Side-chain replacements in a minibinder against an FABP-like protein

The target is an FABP-like protein from Endopterygota.

Target sequence: MSKLVGTYVHEKSENLDQYYSALGVPYIARKMMSFTSPKLTITNDGDTWTITTSTKLRTLKLEFKLGEEYDEDMPGGTLKSTTTVENDSKLVTVSIGPENTKIIRTYEATDDGCVLTLKHDKTGTEGKRYFKKA

Starting binder sequence: MEEFERELEENSDDVIEELRIVARYFAYVEAYYDHLPGEFNAEGIDEYVEDLLEFLEREGISYREFLRQFVEFVREHPEIFENQ

Predicted structure:
């Protein structure tokens, strides 16, 4: 729980090109996405959490209570998202989008950072972002 | 004419301005595929354009071919870019 609270800077990625390719992202867009180097900030106060993710072009600030559904308005439609705690060091966000598509974001603490795993239920592939504590 | 193509046409003699427009539209790609539906960071555009220029130069990709491919990508993906 408290292990995830903090500010993190992006270190490296694993399998993201394959993750995007499996989703149908064409070459030029995948190369543009390779510049993404997000900053991640996680806070917790009781059962209220915030997860803030910033890139050069976007800032997403999620504020939620564990187990309560919230909306994420994105291009192509609204995601219905619920975040739960799986163990002391792991948050799992399950999002359901248009046509019942399912996206899973997993935030898992490590000794000196955090790993974000991205999974789309239609492709069977995972992509990872490795962060270090700022 | 789509809004994206109209904006590019209006700025066709200014490569930097065209790339700023591209960056603004690419932000929807981040929202859609990188699951970042939050707010657009207008302040980050010029820094992103610098990264993109360095990438094109490093890879030897002609600006004209890049722009043609990005325009085609936008045309083919109304689910990402419509209602802009």
């Amino acid at each position: 729980m408290s292990k995830l609270v903090g500010t993190y800077v992006h270190e490296k990625s694993e399998n993201l090109d394959q993750y995007y390719s499996a989703l149908g992202v064409p070459y030029i867009a995948r190369k543009m996405m390779s510049f993404t180097s997000p900053k991640l900030t996680i806070t917790n106060d009781g059962d209220t959490w915030t997860i803030t993710t910033s890139t050069k072009l976007r800032t997403l600030k999620l504020e939620f209570k564990l187990g309560e559904e919230y909306d994420e308005d994105m291009p192509g439609g609204t995601l219905k998202s619920t975040t739960t705690v799986e163990n002391d060091s792991k948050l799992v966000t399950v999002s359901i989008g248009p046509e019942n598509t399912k996206i899973i974001r997993t935030y898992e603490a490590t000794d000196d950072g955090c790993v974000l795993t991205l999974k789309h239920d239609k492709t069977g592939t995972e992509g990872k972002r490795y962060f270090k504590k700022a | 004419m789509e809004e994206f193509e109209r904006e590019l046409e209006e700025n066709s003699d200014d490569v930097i301005e065209e790339l700023r427009i591209v960056a603004r539209y690419f932000a929807y790609v981040e929202a859609y595929y990188d699951h970042l539906p939050g707010e657009f960071n207008a302040e980050g555009i010029d820094e992103y354009v610098e990264d993109l220029l360095e990438f094109l130069e490093r890879e030897g990709i002609s600006y004209r071919e890049f722009l043609r491919q990005f325009v085609e990508f936008v045309r083919e993906h109304p689910e990402i870019f419509e209602n802009q």

All structures and binding effects described here are inferred by computation, not observed in experiments.

Mutant 1. Relative to the starting design, E30Y/Y32W is predicted to be strongly detrimental to binding. Binder Glu30, in helix 2, hydrogen-bonds to target Thr36 and Thr55, whereas Tyr30 only rests against them. Binder Trp32 keeps target Pro75 but trades Met74 for Gly76. The lost hydrogen bonds are a plausible cause, although the two replacements are not separated.

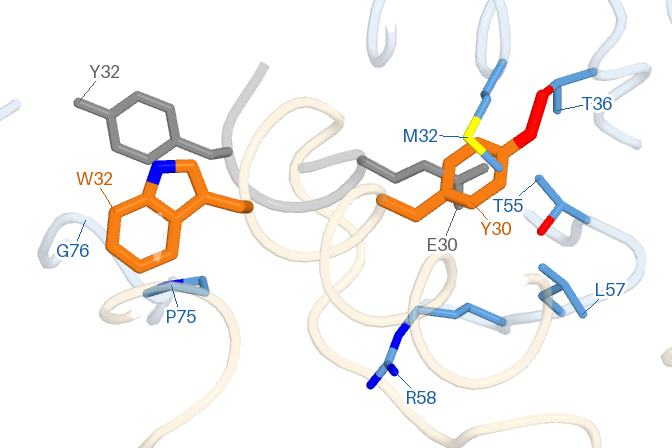
E30Y/Y32W is shown near target Thr36, Thr55 and Pro75, with old side chains gray, new ones orange and target residues blue. Only one of the repeated predictions is pictured each time, with dashes for its possible hydrogen bonds; the text counts only contacts that most of the models share.

Mutant 2. Incorporating E30I/L36Y is expected to reduce affinity. Binder Ile30 lies against target Leu57 and Arg58 but has no polar group to bond with the threonines. In the loop after helix 2, binder Tyr36 retains the contacts of Leu36 with target Thr53 and Leu60 and loses those with Arg58, including a backbone hydrogen bond.

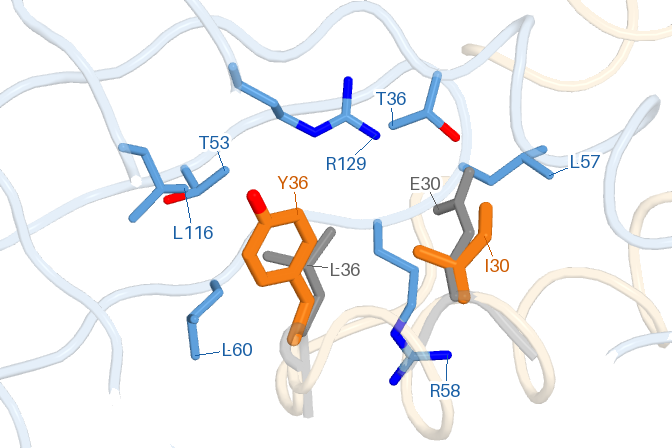
E30I/L36Y is shown with target Thr36, Thr53, Leu57, Arg58 and Leu60.

Mutant 3. The F26L/L36K variant is modelled as a much worse binder than the running best. In helix 2, binder Leu26 keeps target Met32 but exchanges Met33 for Leu57, while Lys36 loses its packing against target Thr53 and Arg58. Binder Asp34 switches its salt bridge from target Arg129 to Arg58. A positive charge may be unwelcome among these arginines.

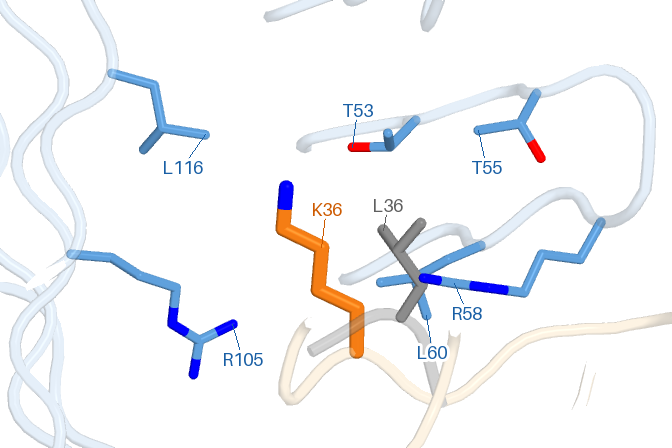
L36K is shown with target Thr53, Arg58, Leu60 and Arg105.

Mutant 4. The affinity of Y33L/Y48F is estimated to be higher than that of the running best. Binder Leu33 reaches the same target residues as Tyr33 did: Tyr20, Leu23, Val25 and Met33. In helix 3, binder Phe48 gives up a hydrogen bond to the backbone of target Met32 and instead packs against that residue, keeping Phe35 and Leu57. Both patches are largely nonpolar and may suit side chains without a hydroxyl. Both replacements are carried forward.

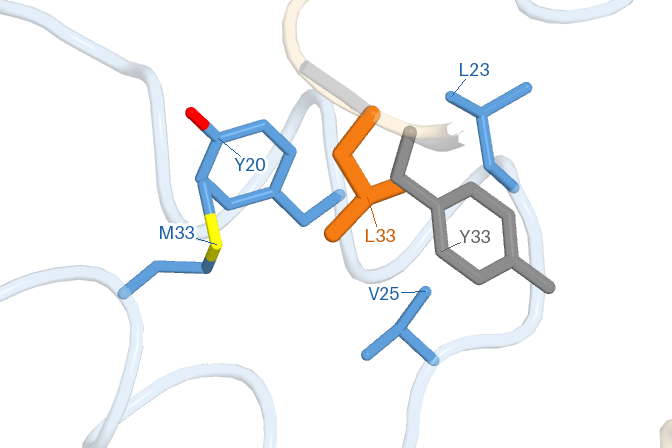
Y33L is shown with target Tyr20, Leu23, Val25 and Met33.

Mutant 5. L52F/F55V is likely to be very damaging to binding. In helix 3, binder Phe52 loses the contact Leu52 made with target Phe35, and the small Val55 no longer reaches target Ile28 or Lys31. Binder Phe48 also loses target Phe35. Moving the bulk along the helix appears to spoil the hydrophobic fit.

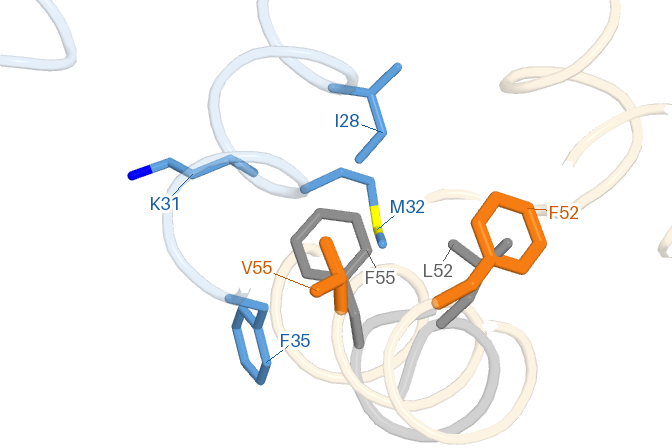
L52F/F55V is shown with target Ile28, Lys31, Met32 and Phe35.

Mutant 6. Introducing E59P/E79P is predicted to lower affinity sharply. Binder Glu59 only grazes target Tyr27, and Pro59 makes no lasting contact. Binder loop residue 79 keeps its backbone hydrogen bond to target Gly76. These contacts explain little, but proline lacks an amide hydrogen and may disrupt helix 3 at position 59.

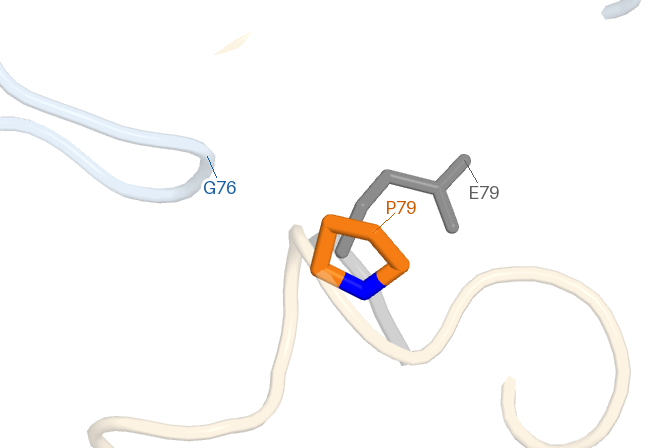
E79P is shown with target Gly76.

Mutant 7. L36Q/E39K is computed to bind better than the running best. Binder Gln36 keeps target Leu60 and gains a hydrogen bond to Tyr107, while losing Thr53 and a backbone bond to Arg58. Further along the loop, binder Lys39 preserves the backbone pairing with target Thr59. Binder Glu30 also gains a salt bridge to target Arg58. A neutral amide may suit this partly polar site, though neither replacement is tested alone. Both are retained.

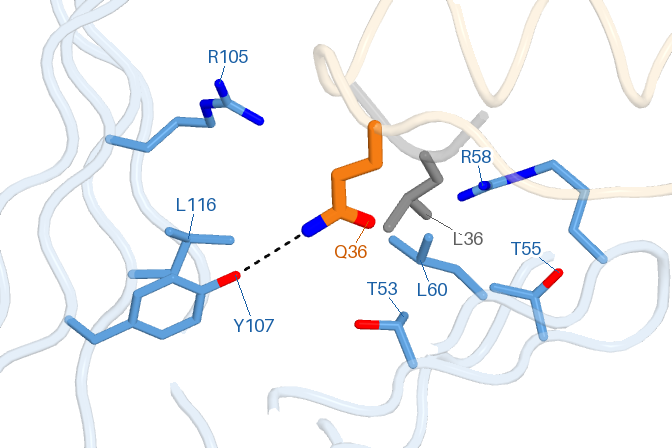
L36Q is shown with target Thr53, Arg58, Leu60 and Tyr107.

Mutant 8. The estimated affinity of I45V/H77F is close to that of the running best. Binder position 45, in helix 3, only brushes target Lys56 and Leu57 with either side chain. Binder loop residue Phe77 adds packing against target Gly24 and Pro26, with no evident net benefit. Neither replacement is kept.

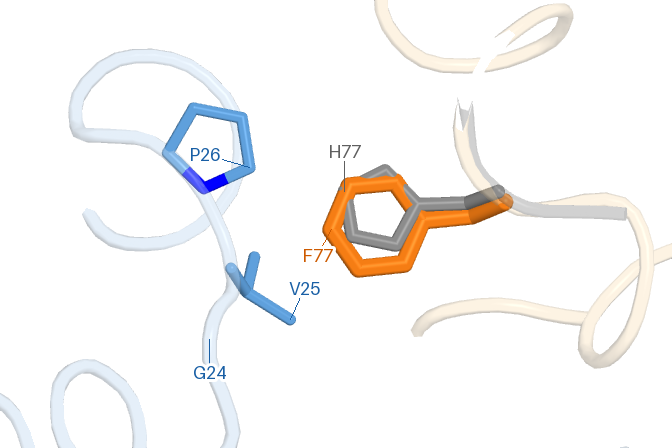
H77F is shown with target Gly24, Val25 and Pro26.

Mutant 9. L33Y/H35G is expected to be highly unfavorable for binding. Binder loop residue His35 hydrogen-bonds to target Tyr19 and Arg105 and packs against Ile103, Leu118 and His120. Gly35 loses all of these, and the restored Tyr33 holds only target Val25. Because earlier designs accommodate Tyr33, removal of the histidine is the likelier main cause.

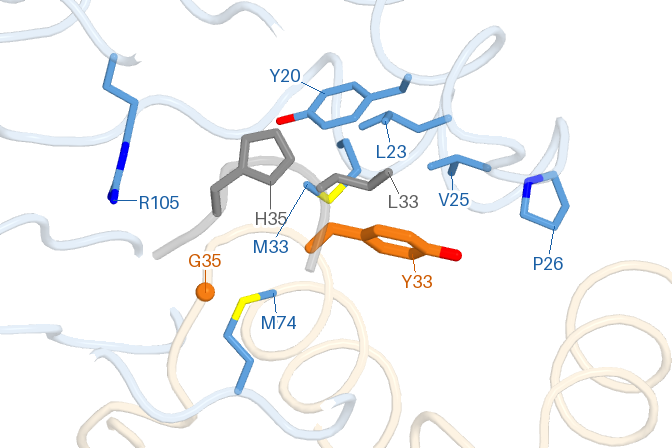
L33Y/H35G is shown with target Tyr20, Leu23, Val25, Met33 and Arg105.

Mutant 10. Incorporating E30Q/F66L is predicted to weaken binding. Binder Gln30 keeps the hydrogen bond to target Thr55 but, being uncharged, cannot form the salt bridge to Arg58. In helix 4, binder Leu66 keeps target Ile28 but loses the contact Phe66 made with Met32. Either loss could contribute.

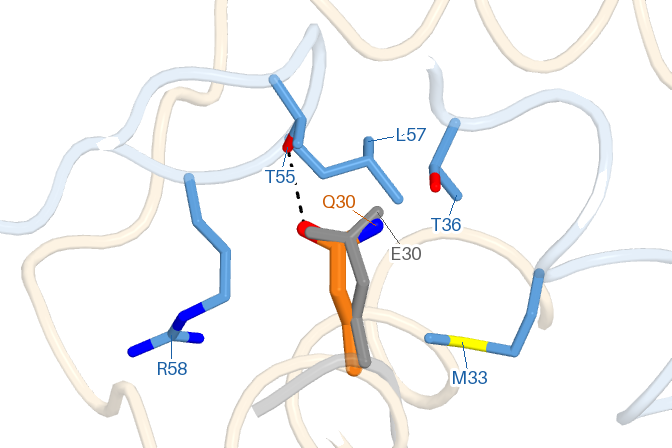
E30Q is shown with target Met33, Thr36, Thr55 and Arg58.

Mutant 11. The G44N/D51E variant is modelled as a far poorer binder than the running best. Binder loop residue Gly44 pairs with the backbone of target Lys56, whereas Asn44 merely touches that residue. In helix 3, binder Glu51 keeps both the salt bridge to target Lys56 and the contact with Phe35. The backbone pairing may depend on a conformation that glycine adopts more easily.

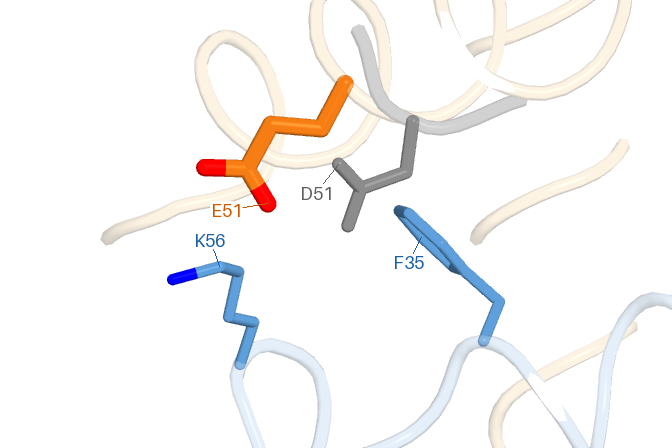
D51E is shown with target Phe35 and Lys56.

Mutant 12. The affinity of E30F/D51E is estimated to be far below that of the running best. Binder Phe30 adds packing against target Pro38 but forfeits the hydrogen bond to Thr55 and the salt bridge to Arg58, again suggesting that this site prefers a carboxylate. Binder Glu51 keeps the contacts of Asp51, yet it appears in both this mutant and the previous one and may carry its own cost.

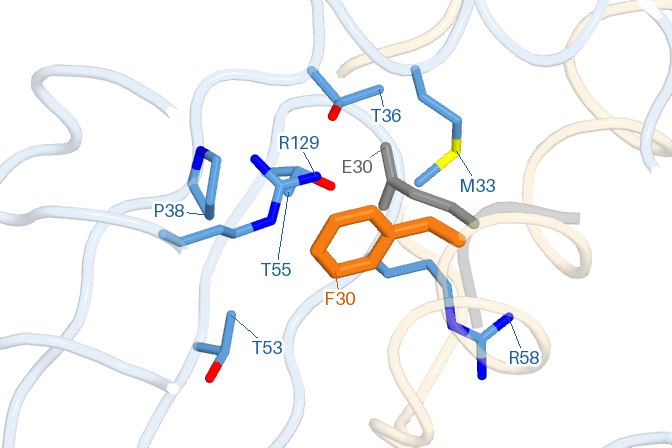
E30F is shown with target Met33, Thr36, Pro38, Thr55 and Arg58.

Mutant 13. E47F/F48L is likely to impair binding severely. In the running best, binder Glu47 forms a salt bridge with target Lys56, and Phe48 lies against target Met32, Phe35, Lys56 and Leu57. The mutant cannot be placed reliably on the target, so its contacts are unknown. Losing the charge, the aromatic ring or both may undermine the hold of helix 3.

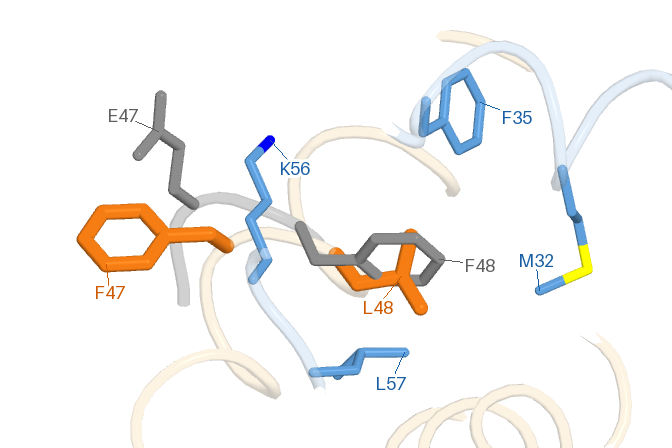
E47F/F48L is shown with target Met32, Phe35, Lys56 and Leu57.

Mutant 14. Introducing E2T/D13G is expected to boost affinity. Neither binder loop position makes persistent contact with the target before or after, and the only change at the interface is that binder Gln36 loses target Leu60. The contacts therefore do not explain the gain. Both replacements are carried forward.

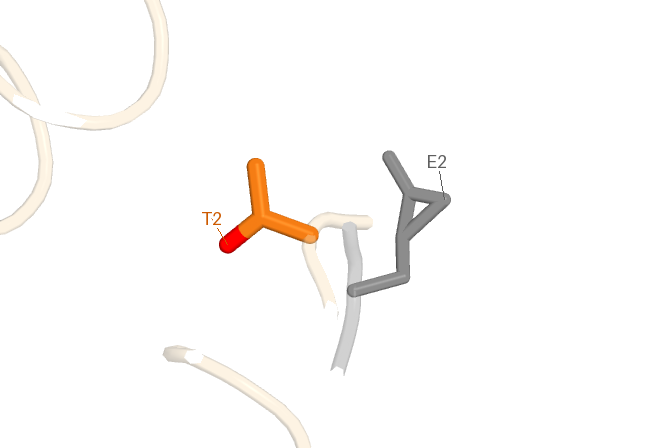
E2T is shown, with no target residue close enough to be drawn.

Mutant 15. P37W/N41W is computed to bind less well than the running best. In the loop after helix 2, binder Trp37 reaches target Gly77, Thr78, Leu79 and Pro98 but loses the Leu60 contact and the backbone bond to Arg58 that Pro37 makes. Binder Trp41 shifts its backbone pairing from target Leu57 to Thr59 and loses the side-chain hydrogen bond of Asn41 to Thr59. The added bulk apparently does not repay these losses.

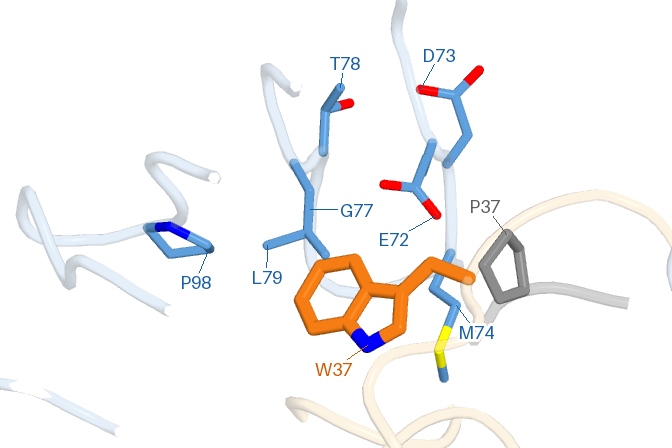
P37W is shown with target Glu72, Met74, Gly77, Thr78, Leu79 and Pro98.

Mutant 16. The estimated affinity of Y28E/P37E is lower than that of the running best. In helix 2, binder Glu28 keeps little of the packing of Tyr28 against target Pro75. Binder Glu37 gains a backbone bond to target Asp73 but loses Leu60, Glu72 and Met74, and binder Asp34 parts from target Tyr20 and Arg129. As with Trp37, removing the rigid proline may alter how the loop sits.

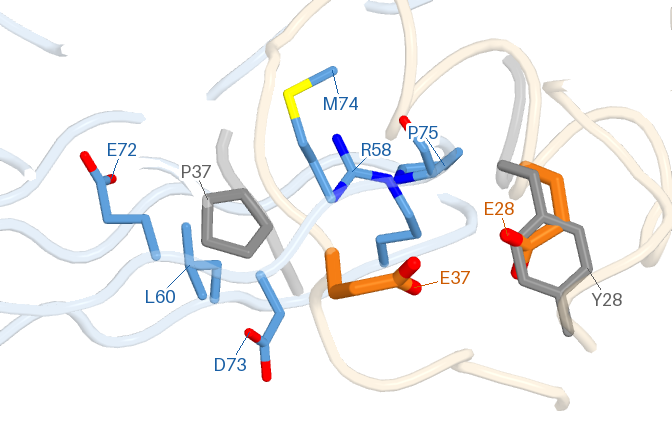
Y28E/P37E is shown with target Arg58, Leu60, Asp73, Met74 and Pro75.

The best design overall is mutant 14, which carries E2T/D13G/Y33L/L36Q/E39K/Y48F. It is predicted to bind far better than the starting design, with a confidently modelled interface.

Final binder sequence: MTEFERELEENSGDVIEELRIVARYFAYVEAYLDHQPGKFNAEGIDEFVEDLLEFLEREGISYREFLRQFVEFVREHPEIFENQ

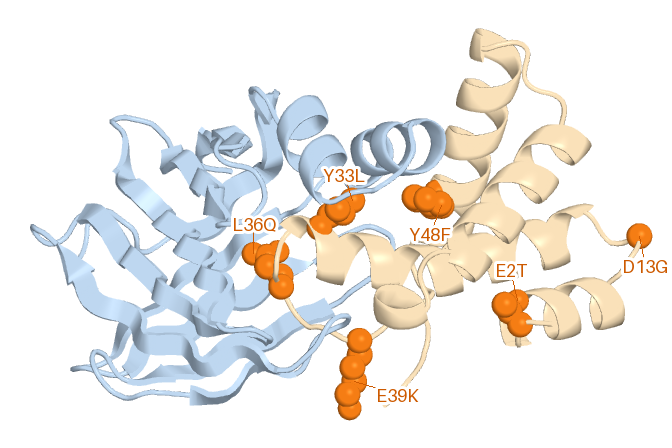
The final complex is shown with the target pale blue, the binder pale orange and the side chains that differ from the start as orange spheres.

Because every mutant combines two replacements, preferences at single positions remain inferences. The predictions favor nonpolar cover for target Ile28, Met32, Met33 and Phe35, supplied by binder Phe26, Phe48, Leu52, Phe55 and Phe66, with Leu33 against target Tyr20, Leu23 and Val25. They also favor acidic partners for the target's basic residues: binder Glu30 for Arg58, Asp34 for Arg129, and Glu47 and Asp51 near Lys56.

In the loop after helix 2, the favored binder residues are His35 against target Tyr19 and Arg105, a neutral Gln36 bonded to target Tyr107, and a compact Pro37. Binder Lys39, Asn41 and Gly44 pair with the target backbone between Lys56 and Thr59. The predictions argue against removing the charge at binder position 30, shrinking His35 or the interface phenylalanines, lengthening Asp51, placing proline in helix 3, and crowding the loop with large aromatic side chains.